Molecular recognition of a bacterial spore coat protein by a minibinder

A protein surface that mixes hydrocarbon, acidic side chains and exposed backbone poses a chemical problem: a partner must cover the nonpolar parts while compensating the polar groups for the water they lose. Here the surface belongs to a bacterial spore coat protein, and the partner is a 69-residue helical minibinder.

Target sequence: MDKVKLIEPYISFDQVEDGLKDIFESGQFTRGRNVLKFSEDLKAYTSAKHAFLVTSATTALTMCLKALGIVEGDDVLVSDFSFPATANVVEDMGARPIFVDVQRDSFNMCPEDLKTKITDNIKALIFVDALGSPSGIEAVMDICRQHNIPVIEDAACAIGSSSNGIKTGAIADMTCFSFHPRKLLCTGEGGAILTNLDKYADFLESKLMHGAKGTRGLGMDFLTYGYNYRMSEIQALLGHTQLAELDNIVRDRQKMYEAYCEQLIPLGFKAQKINAFCEHNIQSAVFTLPEAFEQVQFAKYLGENGIEATLGTYCLSGTTYYKNKYDDVQPNAWWLESNTITLPCHNNVDVGIVCDVIISYLAILKTV

Starting binder sequence: SNFFMTVIRKLVKRVKNPKIFIKLAKLYIKFVREAMKEGMTYDEAYEEAYKLLKEQVKKSGSPEFKNIF

Co-folded model of the target and the binder:
């Protein structure tokens, strides 16, 4: 039996072949029609006023922190259940990540813990849409508004999700997407920054063009310094081609997750909880394990039976680097890192077969 | 959950064929799911489903299920 992978790309060469030929024939590999189309399609898809295509979610997050004027000595609140880029970008600025614990059921930032960690030195908050779910973001944004704290939505996993009828991209003050190969929409490497606020868009427009705005003589006028973090035409072609199919992809993934739930919830697995009026893109099909299941042994069993599986994501405060530096491990994120499992989800997965393997594991579980 | 694992261990002891074990476990899971849809707690659903599983297996008369219960 062939191995069942966690994810497979949703794009094929046939879908992009003609667009690639056009790029090569024109010779326009940057700032062309594909970058324009992908940014316009993202704005149309999300209803966000502005969209900027960048080289990764990491550079997207970095640019958001710079747009907020984050400097050395500032504190930035971050969700503790995430991939390390969320905290690493704060650390790289010379600022301090302040880890906020998550809820064990939603995997997202806990508003009650957030309230205990707000100080006068908090200059921003990064809310992570864990495994693709924006659930709970409004409660966090309400708290932050009361304290004049801007919110960056780390939506690296959450393109296609929504909360209260608003797509990710248009919810927080600034939103970051990832188009990494493990994402539902993949450009090889890539990311985006979306915002409804002109002041952030004005900053980003210049900073992503080496600080350029306007002209001086025959050339550009460089009003500040900046960066080349721009996405190429090839990457953007992949992006807008896949965006056209995204809602169908999300619907198929939601159906697969429901099929998993039908088999696994009776066994004592817990699905990721989502608030009413949220849509979850199912970037990762993640479950909290039943008490009898030990994560490492279970994942090993699945792998031996041809089913790729891994943890949900990481407790950032519990990583070796951050634990040694800040000694502030968050208990729910710590528990979740060891007690969640990601199961395969893509068009070539037979949920019935995966679940049969999971059921067979019951036969080898040892008594207490 | 303790009742659930008791049922699973009984099936493991009585059913040596892995394919038959999976069939019975899936039938048990189906009954658990149906009981939970009616509003039962996990503990209530596990007990009700076990009762239904025994009834279904005895009624079937299938040789592959002989003497399990």
């Amino acid at each position: 039996m062939d191995k069942v992978k966690l994810i497979e790309p949703y794009i094929s060469f046939d879908q992009v072949e003609d667009g690639l030929k056009d790029i090569f024939e024109s010779g326009q590999f940057t700032r062309g029609r594909n970058v324009l189309k992908f940014s316009e399609d993202l704005k149309a898809y999300t209803s966000a006023k502005h969209a900027f295509l960048v080289t990764s979610a990491t550079t997207a997050l970095t640019m958001c922190l710079k747009a907020l004027g984050i400097v050395e000595g500032d504190d930035v609140l971050v969700s503790d259940f995430s991939f390390p880029a969320t905290a690493n970008v704060v650390e790289d600025m010379g600022a301090r990540p302040i880890f906020v614990d998550v809820q064990r059921d939603s995997f997202n930032m806990c508003p009650e813990d957030l309230k205990t960690k707000i100080t006068d030195n908090i200059k921003a908050l990064i809310f992570v849409d864990a495994l693709g779910s924006p659930s709970g973001i409004e409660a966090v944004m309400d708290i932050c508004r009361q304290h004049n704290i801007p919110v960056i939505e780390d939506a690296a996993c959450a393109i296609g999700s929504s909360s209260n009828g608003i797509k990710t991209g248009a919810i927080a003050d600034m939103t970051c997407f990832s188009f990494h190969p493990r994402k539902l929409l993949c450009t090889g490497e890539g990311g985006a920054i979306l915002t409804n606020l002109d002041k952030y868009a004005d900053f980003l427009e210049s900073k992503l063009m080496h600080g350029a705005k306007g002209t001086r003589g025959l050339g550009m006028d460089f009003l500040t310094y900046g960066y080349n973090y721009r996405m190429s035409e090839i990457q953007a072609l992949l992006g807008h081609t896949q965006l056209a199919e995204l809602d169908n992809i999300v619907r198929d993934r939601q159906k697969m997750y429901e099929a998993y739930c039908e088999q696994l919830i009776p066994l004592g697995f817990k699905a990721q909880k989502i608030n009413a009026f949220c849509e979850h893109n199912i970037q990762s099909a993640v479950f909290t394990l039943p008490e009898a299941f030990e994560q490492v042994q279970f994942a090993k069993y699945l792998g031996e039976n041809g089913i790729e599986a891994t943890l949900g994501t990481y407790c950032l405060s519990g990583t070796t680097y951050y634990k040694n530096k800040y000694d502030d491990v968050q208990p729910n994120a710590w528990w979740l890192e060891s007690n969640t499992i990601t199961l395969p989800c893509h068009n070539n997965v037979d949920v019935g077969i995966v679940c049969d393997v999971i059921i067979s594991y019951l036969a080898i579980l040892k008594t207490v | 959950s303790n009742f659930f694992m008791t049922v699973i261990r009984k099936l493991v002891k009585r059913v040596k064929n892995p394919k038959i074990f999976i069939k019975l476990a899936k039938l048990y899971i189906k009954f658990v799911r149906e009981a939970m849809k009616e509003g039962m707690t996990y503990d209530e659903a596990y007990e009700e489903a076990y009762k239904l599983l025994k009834e279904q297996v005895k009624k079937s008369g299938s040789p592959e299920f002989k003497n399990i219960f």

Residues numbered above 260 are the target's; all others named here are the binder's. The site comprises a helix bearing E262, Q263 and I265, the following loop with P266 and L267, and a helix running from G352 to A363, with its tail. All structures are computed, and the effect of each replacement is inferred from those models rather than measured. Each variant is built on and compared with the reference, the best design so far.

1. This variant combines R to A at position 9, A to N at 25, I to L at 29 and V to I at 32. R9, on the first helix, grazes the target's tail. On the second helix, A25 grazes I359, I29 lies against Q263, P266, L267 and I359, and V32 touches P266. With these replacements, the complex is predicted to form far less readily. The model finds no reliable placement for the binder. A polar amide beside I359 may be costly, but the four effects cannot be separated.

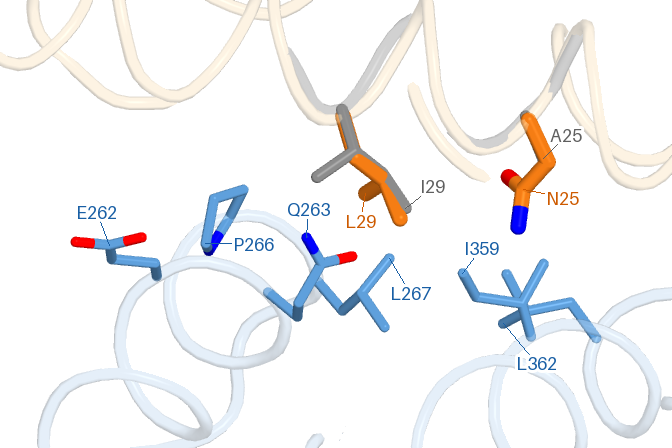
I to L at 29 and A to N at 25 are overlaid on the earlier pose near Q263, P266, L267 and I359, with old side chains gray, new ones orange and target residues blue. Each close-up shows one of several predicted models, with close polar atoms joined by dashes; only those that persist from model to model count as bonds in the text.

2. The replacement is R to F at position 33, where the arginine hydrogen-bonds to the E262 backbone and lies against E262 and P266. If it is introduced, binding is expected to improve. F33 keeps both packing partners without the hydrogen bond, while R9 gains a hydrogen bond to T367 and K26 another to the G352 backbone. Aromatic rings pair well with proline, which may help seat the binder in this context. The variant becomes the reference.

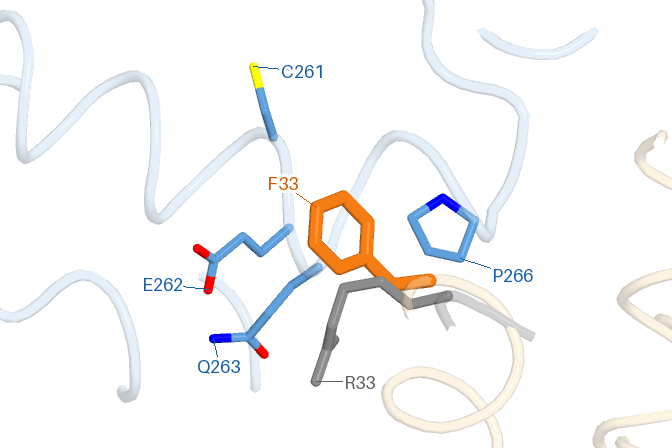
R to F at 33, with target E262, Q263 and P266.

3. V to I at position 32 enlarges a side chain that touches P266. The computed verdict is essentially unchanged binding. I32 meets only the same proline, so the extra carbon apparently finds little more to cover. The reference stays.

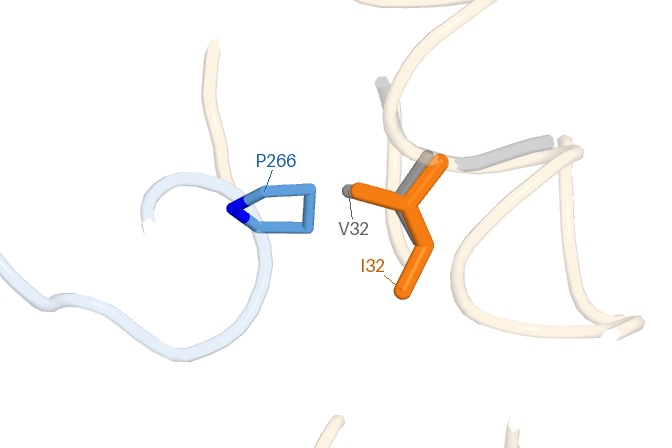
V to I at 32, with target P266.

4. The replacements are R to K at position 9, K to R at 26 and I to V at 29. R9 bonds to T367; K26 bonds to G352, forms a salt bridge with D356 and touches I359; I29 spans both target helices. In this variant the modelled interaction is weakened, and it is set aside. K9 and R26 retain the polar contacts, but V29 falls short of L267 and I359, and Y42 leaves G268. Thinner packing is one possible cause, though nothing here isolates it.

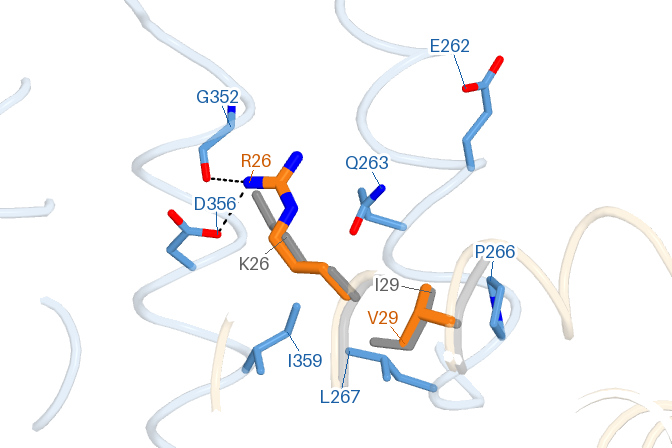
I to V at 29 and K to R at 26, with target Q263, P266, L267, G352, D356 and I359.

5. I to V at position 29 now stands alone, shortening the residue that meets Q263, P266, L267 and I359. The binder is predicted to bind about as before, and the reference stays. The same packing losses recur, so they cannot by themselves explain variant 4. Suspicion shifts to positions 9 and 26, or to the combination.

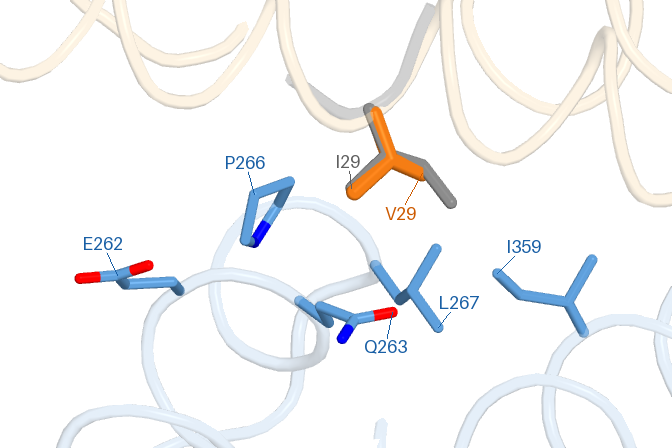
I to V at 29, with target Q263, P266, L267 and I359.

6. This variant has F to W at position 4, K to P at 26, I to L at 29 and V to F at 32. F4 rests against L267 and L362, K26 pairs with D356, and I29 and V32 share P266. The complex is expected to form far less readily, and no dependable pose emerges. Proline removes the charge and disrupts helical hydrogen bonding, while the larger rings may crowd the interface; any of these could contribute.

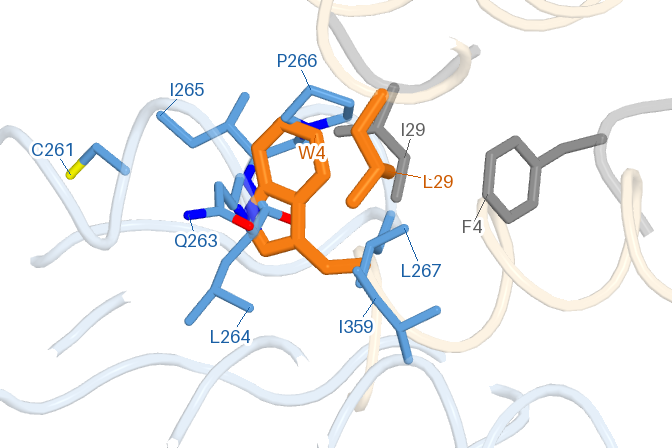
F to W at 4 and I to L at 29, overlaid on the earlier pose near target P266, L267 and I359.

7. F to L at position 4 and V to I at 32 accompany Y to K at 42. F4 meets L267 and L362, V32 meets P266, and Y42, on the third helix, bonds to the I265 backbone and covers I265, P266 and G268. If these are introduced, predicted binding stays about the same, as does the reference. L4 keeps only L267, I32 keeps P266, and K42 makes no lasting contact. The tyrosine therefore seems dispensable despite its broad footprint.

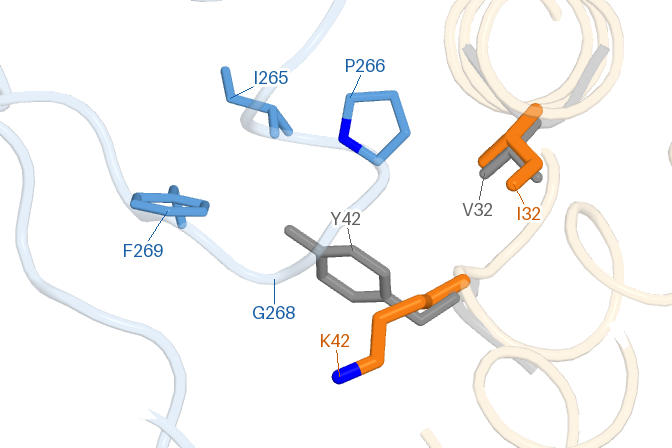
Y to K at 42 and V to I at 32, with target I265, P266 and G268.

8. F to N at position 33 replaces the ring lying against E262 and P266. The predicted verdict is reduced binding, so F33 remains. N33 bonds to the E262 backbone and I22 gains contact with I359, but F4 loses L362, K26 loses G352 and I29 loses Q263. In this setting, the hydrogen bond apparently does not repay the lost packing.

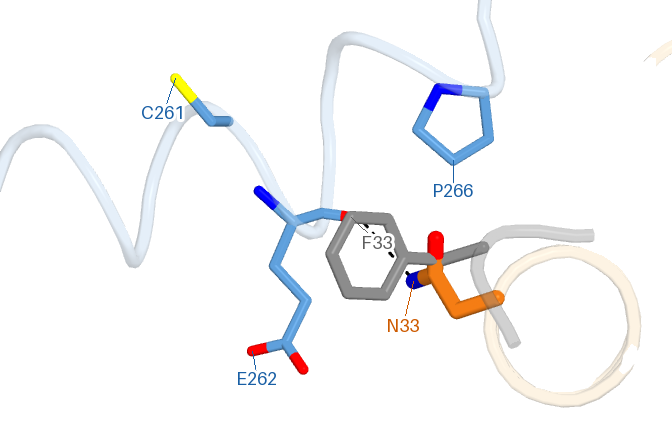
F to N at 33, with target E262 and P266.

9. R to K at position 9 and K to R at 26 come with Y to L at 42. The old residues bond to T367, to G352 and D356, and to I265, respectively. The computed interaction is weakened, and the reference holds. K9 touches T367 without a hydrogen bond, R26 keeps its polar partners but leaves I359, L42 only skims the target, and M36 reaches I265. The pair shared with variant 4 is again suspect.

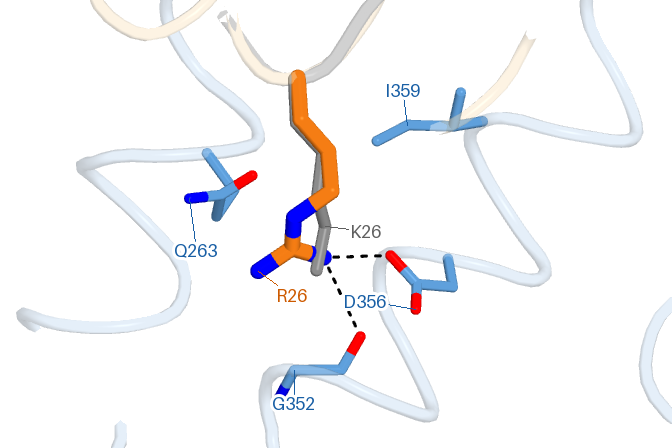
K to R at 26, with target G352, D356 and I359.

10. The replacements are F to L at position 4, I to T at 8, R to K at 9 and A to D at 25. F4 and I8 share L362, R9 bonds to T367, and A25 grazes I359. The binder is predicted to bind far less readily and has no trustworthy pose. Polar groups facing L362 and I359 would be costly to bury, a plausible but unisolated cause.

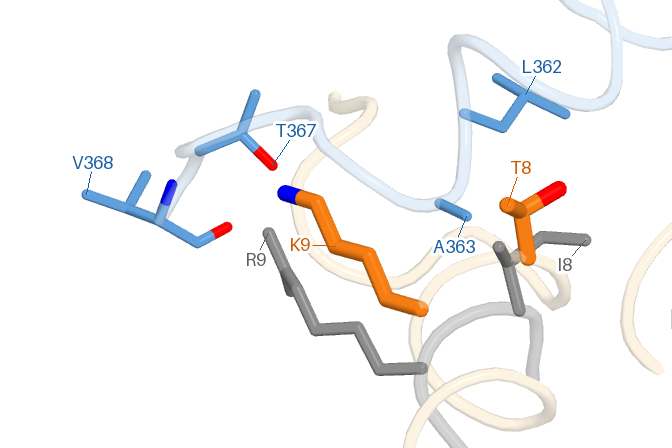
I to T at 8 and R to K at 9, overlaid on the earlier pose near target L362, A363 and T367.

11. This variant carries A to V at position 25, K to R at 26 and E to K at 38. A25 scarcely reaches I359, K26 engages G352, D356 and I359, and E38 has no steady partner. The complex is expected to form more readily, and all three replacements enter the reference. V25 now presses against I359, R26 keeps the polar contacts, K38 stays clear, and I22 gains I359 and S360, although I29 and Y42 lose some packing. Valine may fill a nonpolar gap, but the credit cannot be divided. With R26 accommodated here, K9 becomes the likelier liability in variants 4 and 9.

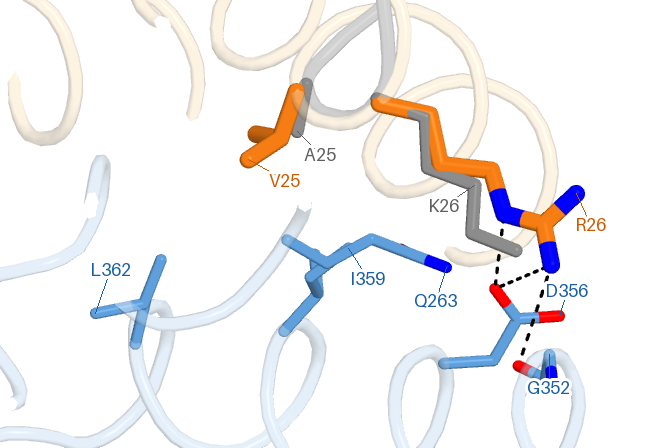
K to R at 26 and A to V at 25, with target G352, D356 and I359.

12. The replacements are F to L at position 4, I to L at 22, F to Y at 33 and Y to I at 42. F4 touches L267 and L362; I22 touches D356, I359 and S360; F33 covers E262 and P266; Y42 bonds to I265. If they are introduced, modelled binding stays about the same, and none is kept. Y33 preserves the ring contacts and I29 regains I359, while L4 loses L362, L22 loses S360, R26 loses G352 and I42 only brushes the target. These shifts may be minor or may cancel.

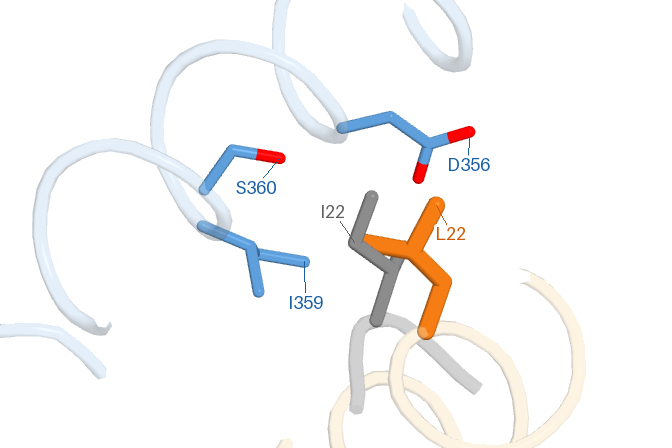
I to L at 22, with target D356, I359 and S360.

13. S to E at position 1 joins F to N at 33 and Y to L at 42. S1 has no stable contact, F33 covers E262 and P266, and Y42 bonds to I265. The computed verdict is roughly unchanged binding, and the reference stays. E1 remains free, N33 bonds to the E262 backbone, and L42 skims I265 and P266. I29 reaches I359 and Y46 reaches P266, while I22 leaves S360. Compared with variant 8, the cost of N33 seems to depend on its surroundings.

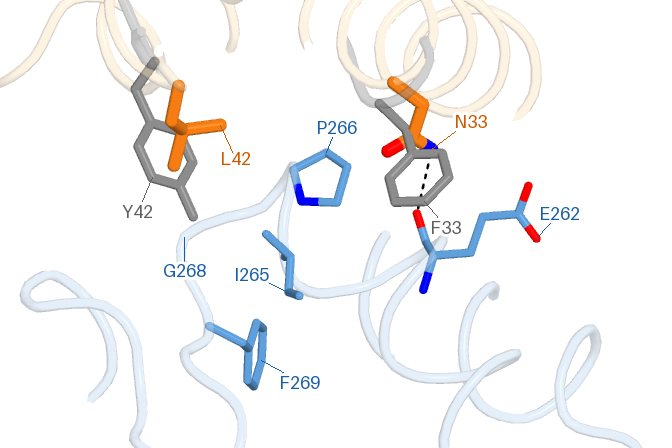
Y to L at 42 and F to N at 33, with target E262, I265 and P266.

14. This variant combines F to L at position 4, F to N at 33, Y to L at 42 and Y to W at 46. F4 meets L267 and L362, F33 meets E262 and P266, and Y42 and Y46 bond to the backbone of I265 and P266, respectively. The predicted interaction is strengthened, and this becomes the reference. L4 keeps L267, N33 bonds to E262, L42 settles against P266, and W46 preserves the backbone bond. M5 gains L365 and I29 gains I359, while I22 leaves S360. The other three replacements have appeared in neutral variants, so the indole, a rigid hydrogen-bond donor, is a plausible contributor, though it is not tested alone.

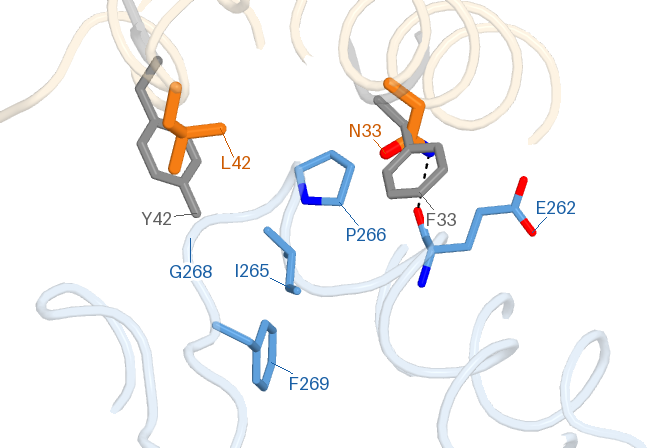
Y to L at 42 and F to N at 33, with target E262, I265, P266 and G268.

15. The replacements are L to V at position 4, R to L at 9, I to Y at 29 and N to I at 33. L4 touches L267, R9 bonds to T367, I29 spans both target helices, and N33 bonds to E262. The binder is expected to bind far less readily, and the model cannot place it with confidence. Lost hydrogen-bond donors and a bulky ring at the center are both possible causes.

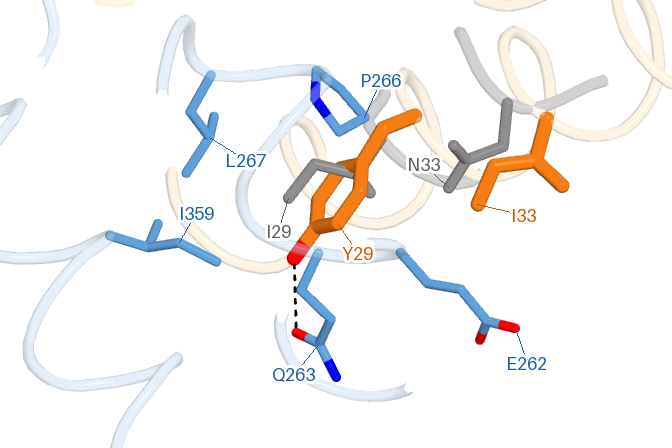
I to Y at 29 and N to I at 33, with target E262, Q263, P266, L267 and I359.

The best design is variant 14, predicted to bind far better than the starting binder, with a confidently modelled interface. Its new residues are L4, V25, R26, N33, K38, L42 and W46.

Final sequence: SNFLMTVIRKLVKRVKNPKIFIKLVRLYIKFVNEAMKKGMTLDEAWEEAYKLLKEQVKKSGSPEFKNIF

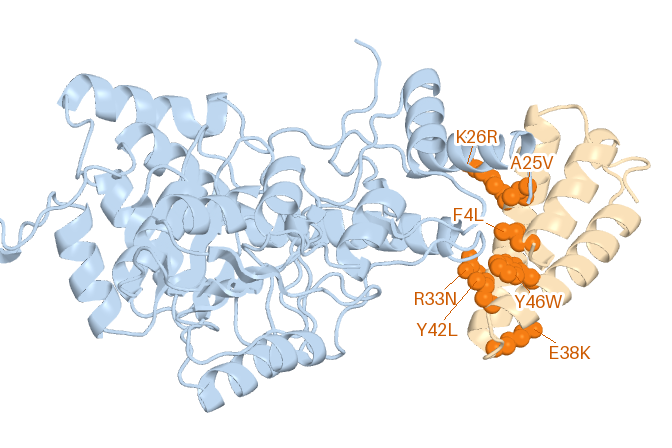
The final complex, with the target pale blue, the binder pale orange and side chains that differ from the start as orange spheres.

The predictions favor a nonpolar core for this target. Binder F21, I22, V25 and I29 surround I359; L4, M5, I8 and V12 cover L267, L365, L362 and A363; and I29, V32 and L42 gather on P266. Around this core they favor a positive side chain at 26 for D356 and G352, arginine at 9 for T367, and an aromatic donor at 46 for the P266 backbone. Position 33 takes a ring or, in suitable surroundings, an amide that bonds to E262, while position 42 is permissive. Best avoided are polar residues at 8 and 25, proline at 26, large rings at 29 and 32, and replacement of R9. Leucine at 29 is also suspect, but each of these cautions rests on variants with several simultaneous replacements.